The target is a bacterial dUTP diphosphatase.

Target sequence: MKILVKRINQAARLPVYNHPGDAGLDLFSCQAMTIDPGETAAVPTGLQLAIPFGYAGLVWDKSGLALQGIHRLAGVVDAGYRGEVKIVLTNLSQTPFVITSGMKIAQLLIQPVEIPEPVEVETLDETRRGEAGFGSTGLF

Starting minibinder: QDDRSIPFDAEVLFRVAMRALRLAEGASPEVRRAVRRLVKLFLRAGNRGDERAYRRYARAVLEAESPEALARFYRRQ

The two are predicted to dock like this:
């Protein structure tokens, strides 16, 4: 499978797998900026993508940034989206987060997705899980 | 002191910005705000390719002996 990538900024870096077996392609900033404590910003990649129909791009945070209190918001890139891919990050830490051009800020997974038709019903069948969720299996 | 030009690249931009912010850790809120604003000016100079301003800001950070000195430098910009 191939995804088509267009650079719209000369500072943009193409998505790349850093190591064999990595699930996600690295995504990079194409400019320098800061995200102050408590702020949310869209970081430009300088890239446009053509993701094949039946797939979605999933933008995920990187573990090292997550440990610093930098979290990704949103992140679904539809197959028909042709705008610039921007990485929405929020700074949950108490220090400014500095970004410079070419810095790894997220990763991109290409995920097969189903496009179901929702059908409303009055009742659902019973299952073993039922209405259980949110740690219902216990902590131990 | 070395009279060579400070390299104009993204890694130096990052390290100098981080040095300024680390220098201001523990300073008063007013001084921290001034240093954060200076860092924004520095990053904008990098984005514009303004090498003269970039080097002026970078030198100020590298030579600063206190966060207060760096805040004073910002207020003169």
């Amino acid at each position: 499978m191939k995804i088509l990538v267009k650079r719209i900024n000369q500072a943009a870096r193409l998505p790349v797998y850093n190591h064999p077996g990595d699930a996600g392609l690295d995504l990079f900033s194409c400019q320098a900026m800061t995200i102050d404590p408590g702020e949310t910003a869209a970081v430009p990649t300088g890239l446009q993508l053509a993701i094949p129909f039946g797939y979605a791009g999933l933008v995920w945070d990187k573990s090292g940034l997550a440990l610093q209190g930098i979290h990704r918001l949103a992140g679904v890139v539809d197959a028909g989206y042709r705008g610039e891919v921007k990485i929405v990050l929020t700074n949950l830490s108490q220090t400014p987060f500095v970004i410079t051009s070419g810095m790894k800020i997220a990763q991109l997974l290409i995920q097969p997705v189903e496009i179901p038709e929702p059908v409303e019903v009055e009742t659902l069948d019973e299952t073993r899980r039922g209405e259980a969720g949110f740690g219902s299996t216990g902590l131990f | 002191q070395d009279d060579r030009s400070i390299p104009f690249d993204a890694e130096v931009l990052f390290r100098v910005a981080m040095r300024a912010l680390r220098l201001a850790e523990g300073a008063s809120p007013e001084v921290r705000r001034a240093v954060r604003r200076l860092v924004k000016l520095f990053l904008r100079a990098g984005n514009r390719g303004d090498e003269r301003a970039y080097r002026r800001y970078a030198r100020a950070v590298l030579e600063a002996e206190s966060p207060e000195a760096l805040a004073r430098f910002y207020r003169r910009q």

All structures here were computed rather than measured, as was every judgment of whether a change strengthened, weakened or preserved binding.

Relative to the starting design, A10S+F14L made the predicted interaction neither stronger nor weaker. In the binder's first helix, Ser10 only grazed target Thr100 and Ser101, as alanine had, while Leu14 kept phenylalanine's contacts with target Val98 and Thr100 and added Met103. Binder Lys40 gained a hydrogen bond to target Thr34, but binder Leu13 left Thr100. The starting design remained the current lead.

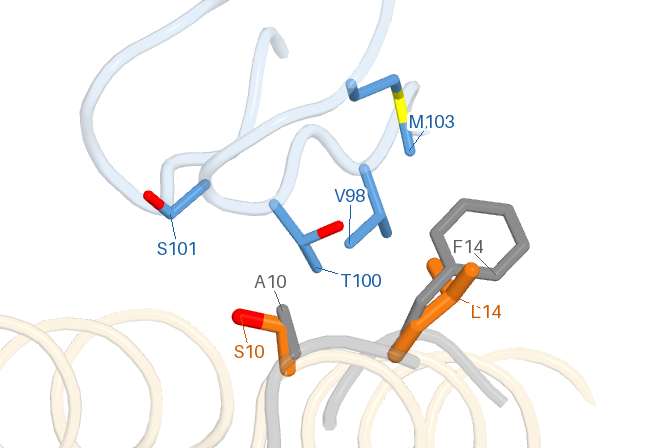
A10S+F14L is shown beside target Val98, Thr100, Ser101 and Met103, with old side chains in gray, new ones in orange and target residues in blue. Throughout, dashed lines are the polar contacts of just the one model drawn; the text counts only contacts that most of the models share.

A10I+K40N pushed predicted binding downward and was dropped. Lys40, in the binder's second helix, had formed a salt bridge with target Asp36, which neutral asparagine could not reproduce, and isoleucine added branched bulk near target Thr100 and Ser101. The variant could not be placed reliably, and either substitution might have been responsible.

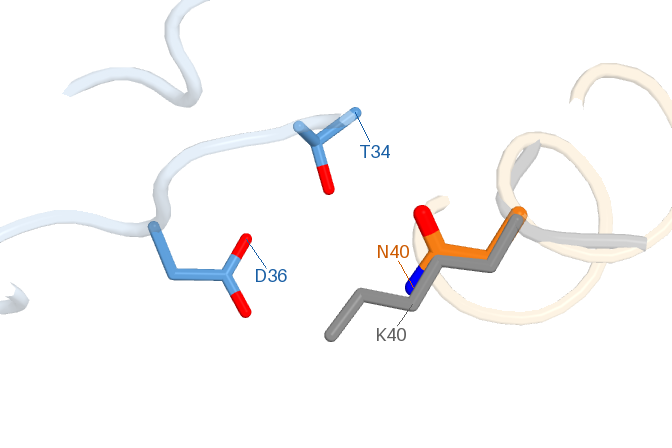
K40N is shown near target Thr34 and Asp36, with the variant laid onto the earlier design's pose.

The next design carried A10S alone, which helped predicted binding. Where alanine had only brushed the target loop, Ser10 rested against target Ser101 and hydrogen-bonded to its backbone, while its own backbone bonded to target Thr100. A small residue seated close to this polar loop probably explained the gain, which F14L had apparently masked earlier. This became the current lead.

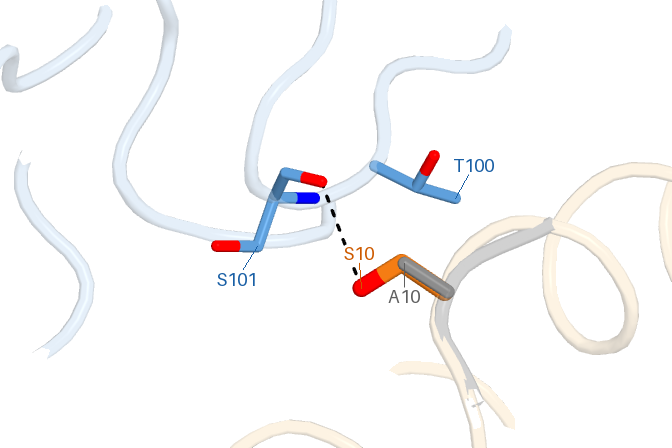
A10S is shown beside target Thr100 and Ser101.

The F14Y variant showed improved predicted binding and took over as the current lead. Binder Phe14 had by then been lying against target Val98, Thr100 and Met103, and tyrosine kept the same partners. Its hydroxyl may have suited the partly polar edge of this patch, but the contacts themselves did not explain the improvement.

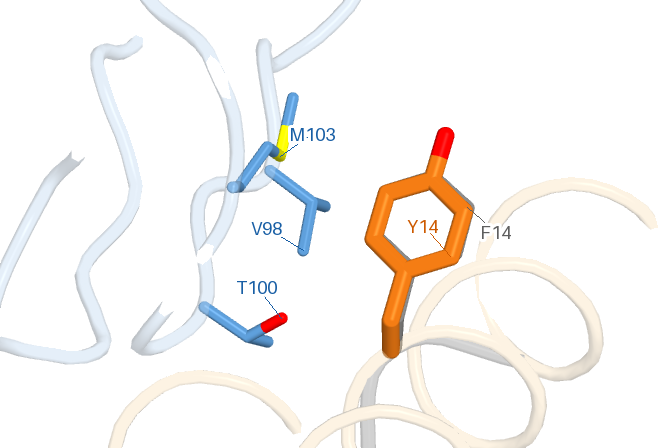
F14Y is shown against target Val98, Thr100 and Met103.

Compared with the current lead, L43H weakened the modelled interaction and was not kept. In the second helix, histidine retained leucine's packing on target Ala32 and Met33 and added hydrogen bonds to the Met33 backbone and to Thr34. Nearby, binder Arg36 reached target Asp36 and Pro37, and binder Lys40 bonded to the target's Thr34 backbone. The first helix, however, lost ground: Ser10 gave up its bond to target Ser101, Leu13 left target Thr100, and Tyr14 left target Met103. In this setting, one helix seemed to gain at the other's expense.

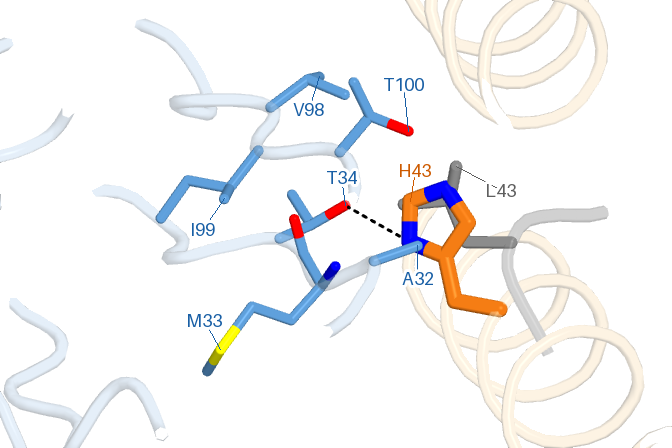
L43H is shown among target Ala32, Met33, Thr34, Val98, Ile99 and Thr100.

N47Y drove predicted binding sharply downward and was discarded. Asn47, in the binder's second helix, had touched target Ala32 and hydrogen-bonded to its backbone. With tyrosine, no dependable complex emerged, suggesting that the large ring could not stand in for a compact amide so close to the target's main chain.

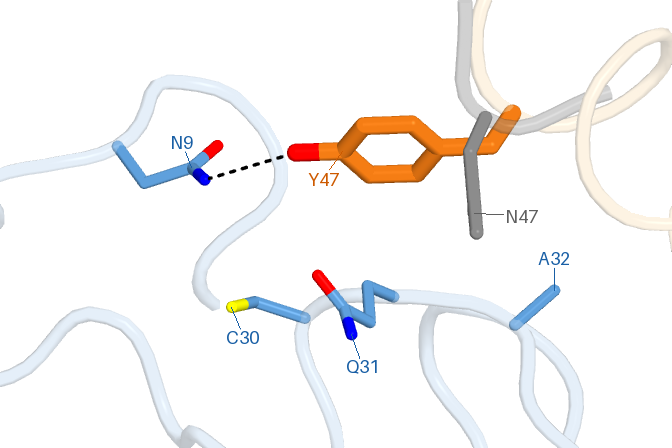
N47Y is shown near target Asn9, Cys30, Gln31 and Ala32.

Next came Y14F+V31T+R75E, which hurt predicted binding and left the current lead in place. Binder positions 31 and 75, in the second and fourth helices, had no lasting target contact before or after. Phe14 still covered target Val98 and Thr100 but no longer Met103. This agreed with the earlier preference for tyrosine, although the other substitutions could have contributed indirectly.

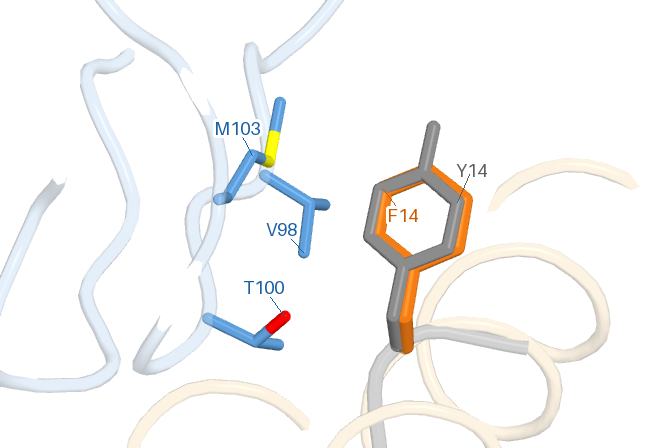
Y14F is shown against target Val98, Thr100 and Met103.

The A17I+L21F variant showed greatly reduced predicted binding and was set aside. In the current lead's first helix, Ala17 sat against target Val98 and Leu21 against target Pro96. Both substitutions enlarged side chains that already reached the surface, so crowding was a plausible cause, but without a trustworthy pose neither could be singled out.

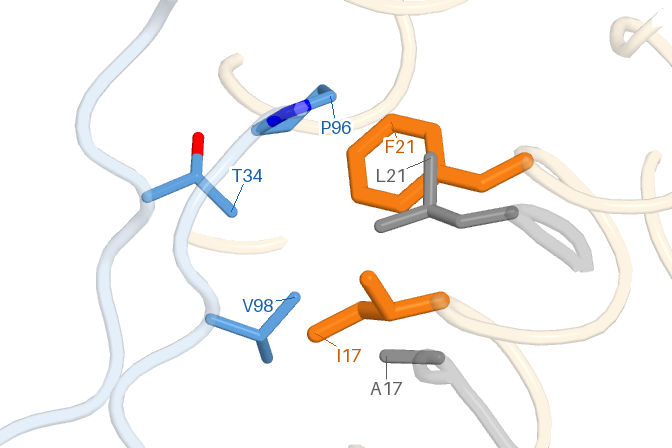
A17I+L21F is shown near target Thr34, Pro96 and Val98.

Relative to the current lead, S10L+L13S+K40L made the predicted interaction much weaker, and it was rejected. It put a bulky hydrophobe where binder Ser10 had bonded to the target loop, shortened binder Leu13 beside target Thr100, and removed the charge that paired binder Lys40 with target Asp36. No convincing binding geometry remained to show which mattered most.

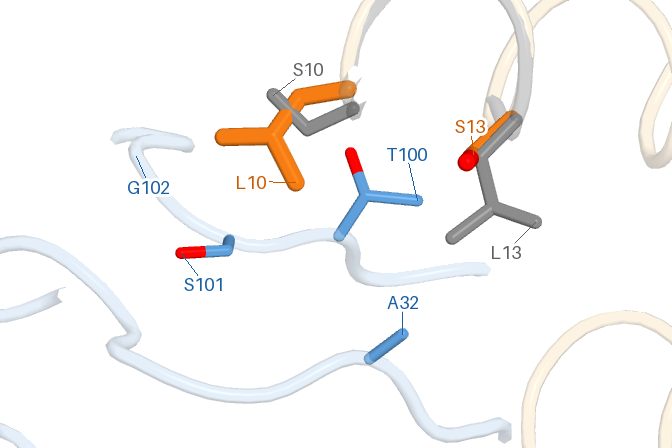
S10L and L13S are shown near target Ala32, Thr100, Ser101 and Gly102, with the variant laid onto the earlier design's pose.

K40E sent predicted binding steeply downward, with no reliable pose, and was not retained. This substitution isolated the binder's side of the salt bridge to target Asp36. Glutamate presumably turned attraction into repulsion, and the result suggested that losing lysine had also contributed to the setbacks with asparagine and leucine.

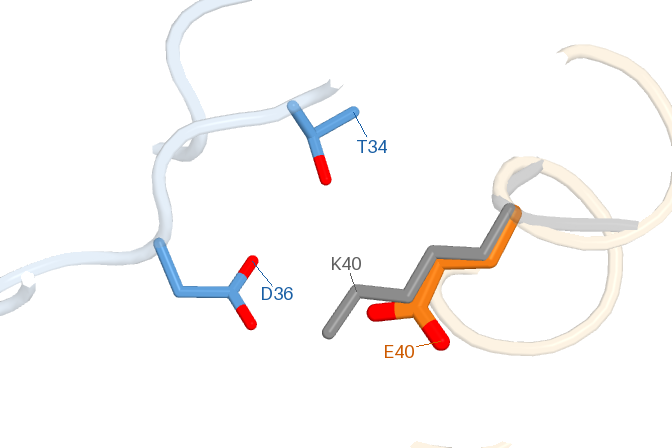
K40E is shown near target Thr34 and Asp36, with the variant laid onto the earlier design's pose.

The following design, L13K+L21Y+K40P, badly hurt predicted binding and was abandoned. Binder Leu13, against target Thr100, became charged, and binder Leu21, against target Pro96, became a larger aromatic. Proline removed the salt bridge to target Asp36 and may also have distorted the second helix. The complex could not be modelled with confidence, so the causes stayed entangled.

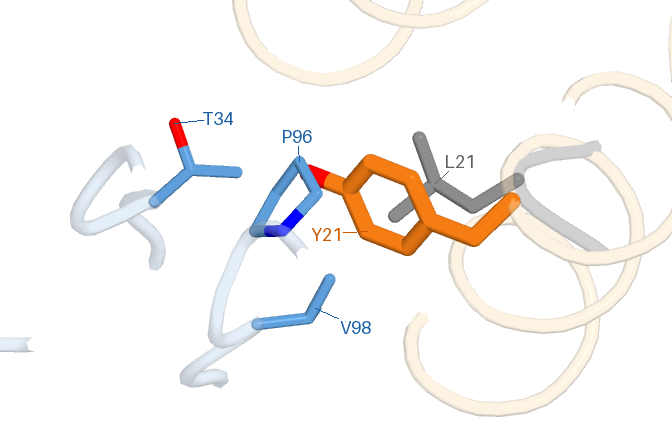
L21Y is shown near target Thr34, Pro96 and Val98, with the variant laid onto the earlier design's pose.

The R4P variant showed essentially unchanged predicted binding and was not adopted. Position 4 lay in a loop near the binder's N-terminus, where neither arginine nor proline engaged the target steadily. That probably explained why losing a charge and stiffening the backbone mattered so little.

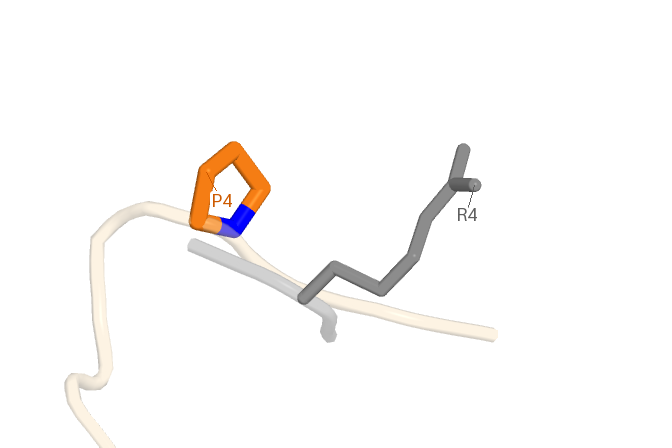
R4P is shown with the old binder laid onto the new pose and no target residue close enough to draw.

Against the current lead, M18R left the modelled interaction about as strong, and methionine stayed. Both side chains reached from the first helix to target Val98. Arginine's aliphatic stem could presumably do methionine's packing job, while its charge found no partner on the target.

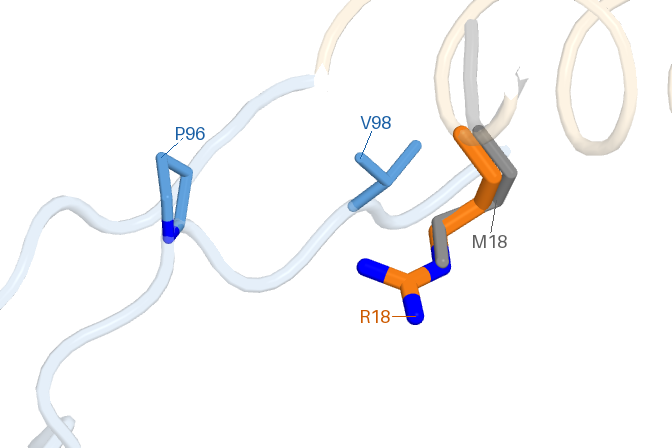
M18R is shown near target Pro96 and Val98.

R52E moved predicted binding in neither direction and was not carried forward. In the binder's third helix, neither arginine nor glutamate held a contact with the target. The contrast with K40E suggested that charge mattered through specific pairing more than through the binder's overall total.

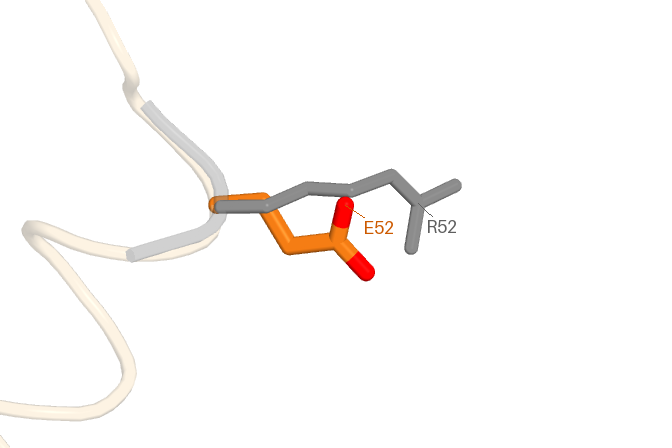
R52E is shown with no target residue close enough to draw.

Then came S10P+L13S, which helped predicted binding and became the current lead. Binder Pro10 lost serine's hydrogen bonds and only skimmed target Thr100 and Ser101, and binder Ser13 scarcely reached Thr100, where leucine had packed. The gains appeared on the second helix: Arg36 met target Pro37, and Lys40 hydrogen-bonded to both the backbone and side chain of target Thr34. A looser fit at the loop may have let that helix settle closer, although neither substitution could be credited alone.

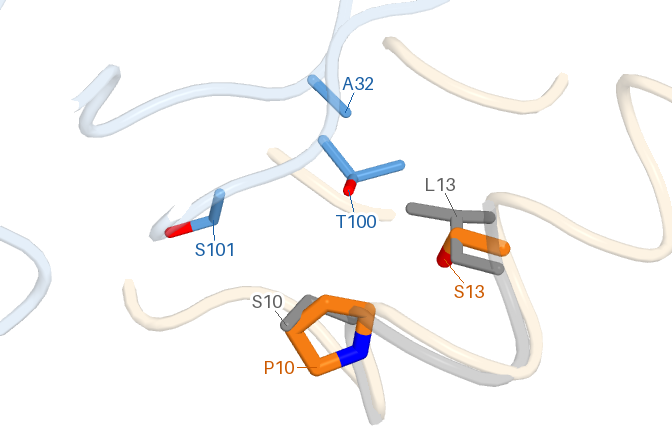
S10P+L13S is shown near target Ala32, Thr100 and Ser101.

The M18R+L43H+G46Y variant showed improved predicted binding and replaced the current lead. Binder Arg18 kept methionine's contact with target Val98. Binder His43 preserved leucine's packing on target Ala32 and Met33 and added a hydrogen bond to the Met33 backbone. Tyr46, in the second helix, reached target Ala32, which glycine had not engaged. This time the first helix also gained, as Pro10 packed against target Thr100 and bonded to it through its backbone. Since M18R had earlier been neutral and L43H unfavorable, the benefit might have come from Tyr46, the altered background or the combination.

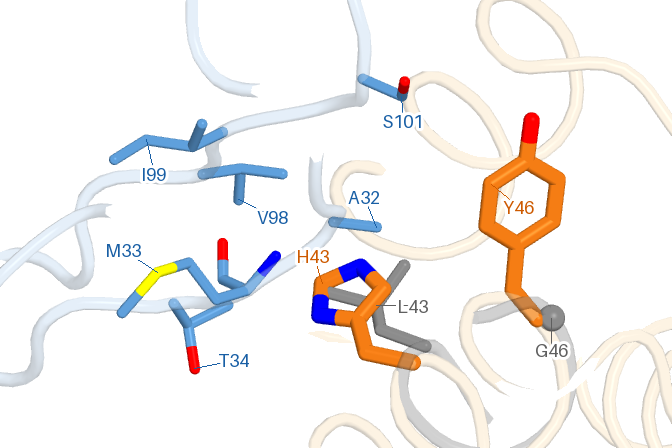
L43H and G46Y are shown among target Ala32, Met33, Thr34, Val98, Ile99 and Ser101.

Relative to that design, H43L made the predicted interaction weaker, so histidine was kept. Leucine still lay against target Ala32 and Met33 but could not hydrogen-bond to the backbone. Binder Pro10 also lost its packing on target Thr100, and binder Ala17 its contact with target Val98. This reversion isolated a benefit of His43 in the new background, the opposite of its earlier effect. Its bond seemed to pay off only when the first helix could also stay seated.

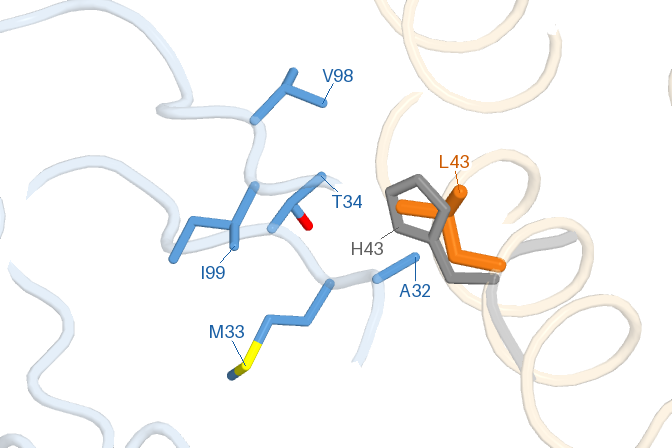
H43L is shown among target Ala32, Met33, Thr34, Val98 and Ile99.

The best design overall carried A10P+L13S+F14Y+M18R+L43H+G46Y. It was predicted to bind far better than the starting design, with a confidently modelled interface.

Final sequence: QDDRSIPFDPEVSYRVARRALRLAEGASPEVRRAVRRLVKLFHRAYNRGDERAYRRYARAVLEAESPEALARFYRRQ

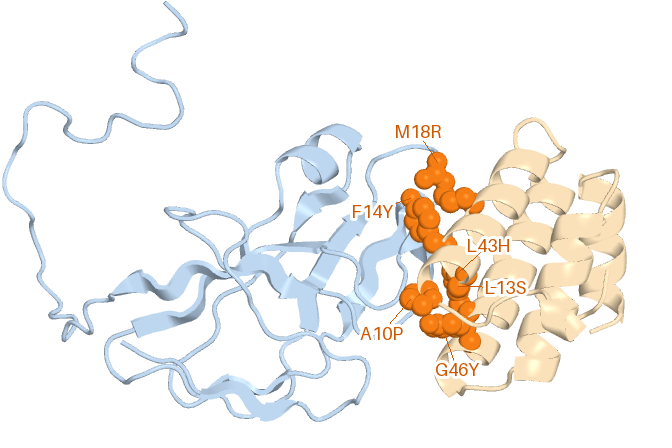
The whole final complex is shown with the target in pale blue, the binder in pale orange and the side chains that differ from the start as orange spheres.

Taken together, the predictions favored two helices seated at once on neighboring stretches of the target. Along target Pro96 to Met103, they favored a compact residue at binder position 10 (serine, or proline together with Ser13) and tyrosine at 14 across target Val98, Thr100 and Met103. Binder Ala17 and either methionine or arginine at 18 covered target Val98, and binder Leu21 covered target Pro96.

Along target Gln31 to Glu39, they favored polar partners. Binder Lys40 ended up paired with target Asp36 and Glu39 and hydrogen-bonded to Thr34, while binder Arg36 packed on target Asp36, Pro37 and Pro96. Binder Asn47 bonded to the target's Ala32 backbone and binder His43 to the Met33 backbone, with histidine favored only in the later background. Binder Tyr46 added packing on target Ala32, though its contribution was never isolated.

The predictions argued most clearly against an acid at binder position 40 and a bulky ring at 47, and every design that gave up Lys40 fared worse. Large hydrophobes at 10 and bigger side chains at 17 and 21 also looked unfavorable, but were tested only in combinations. Substitutions away from the interface brought no predicted gain, and extra hydrogen bonds from one helix did not help when they came with lost contacts on the other.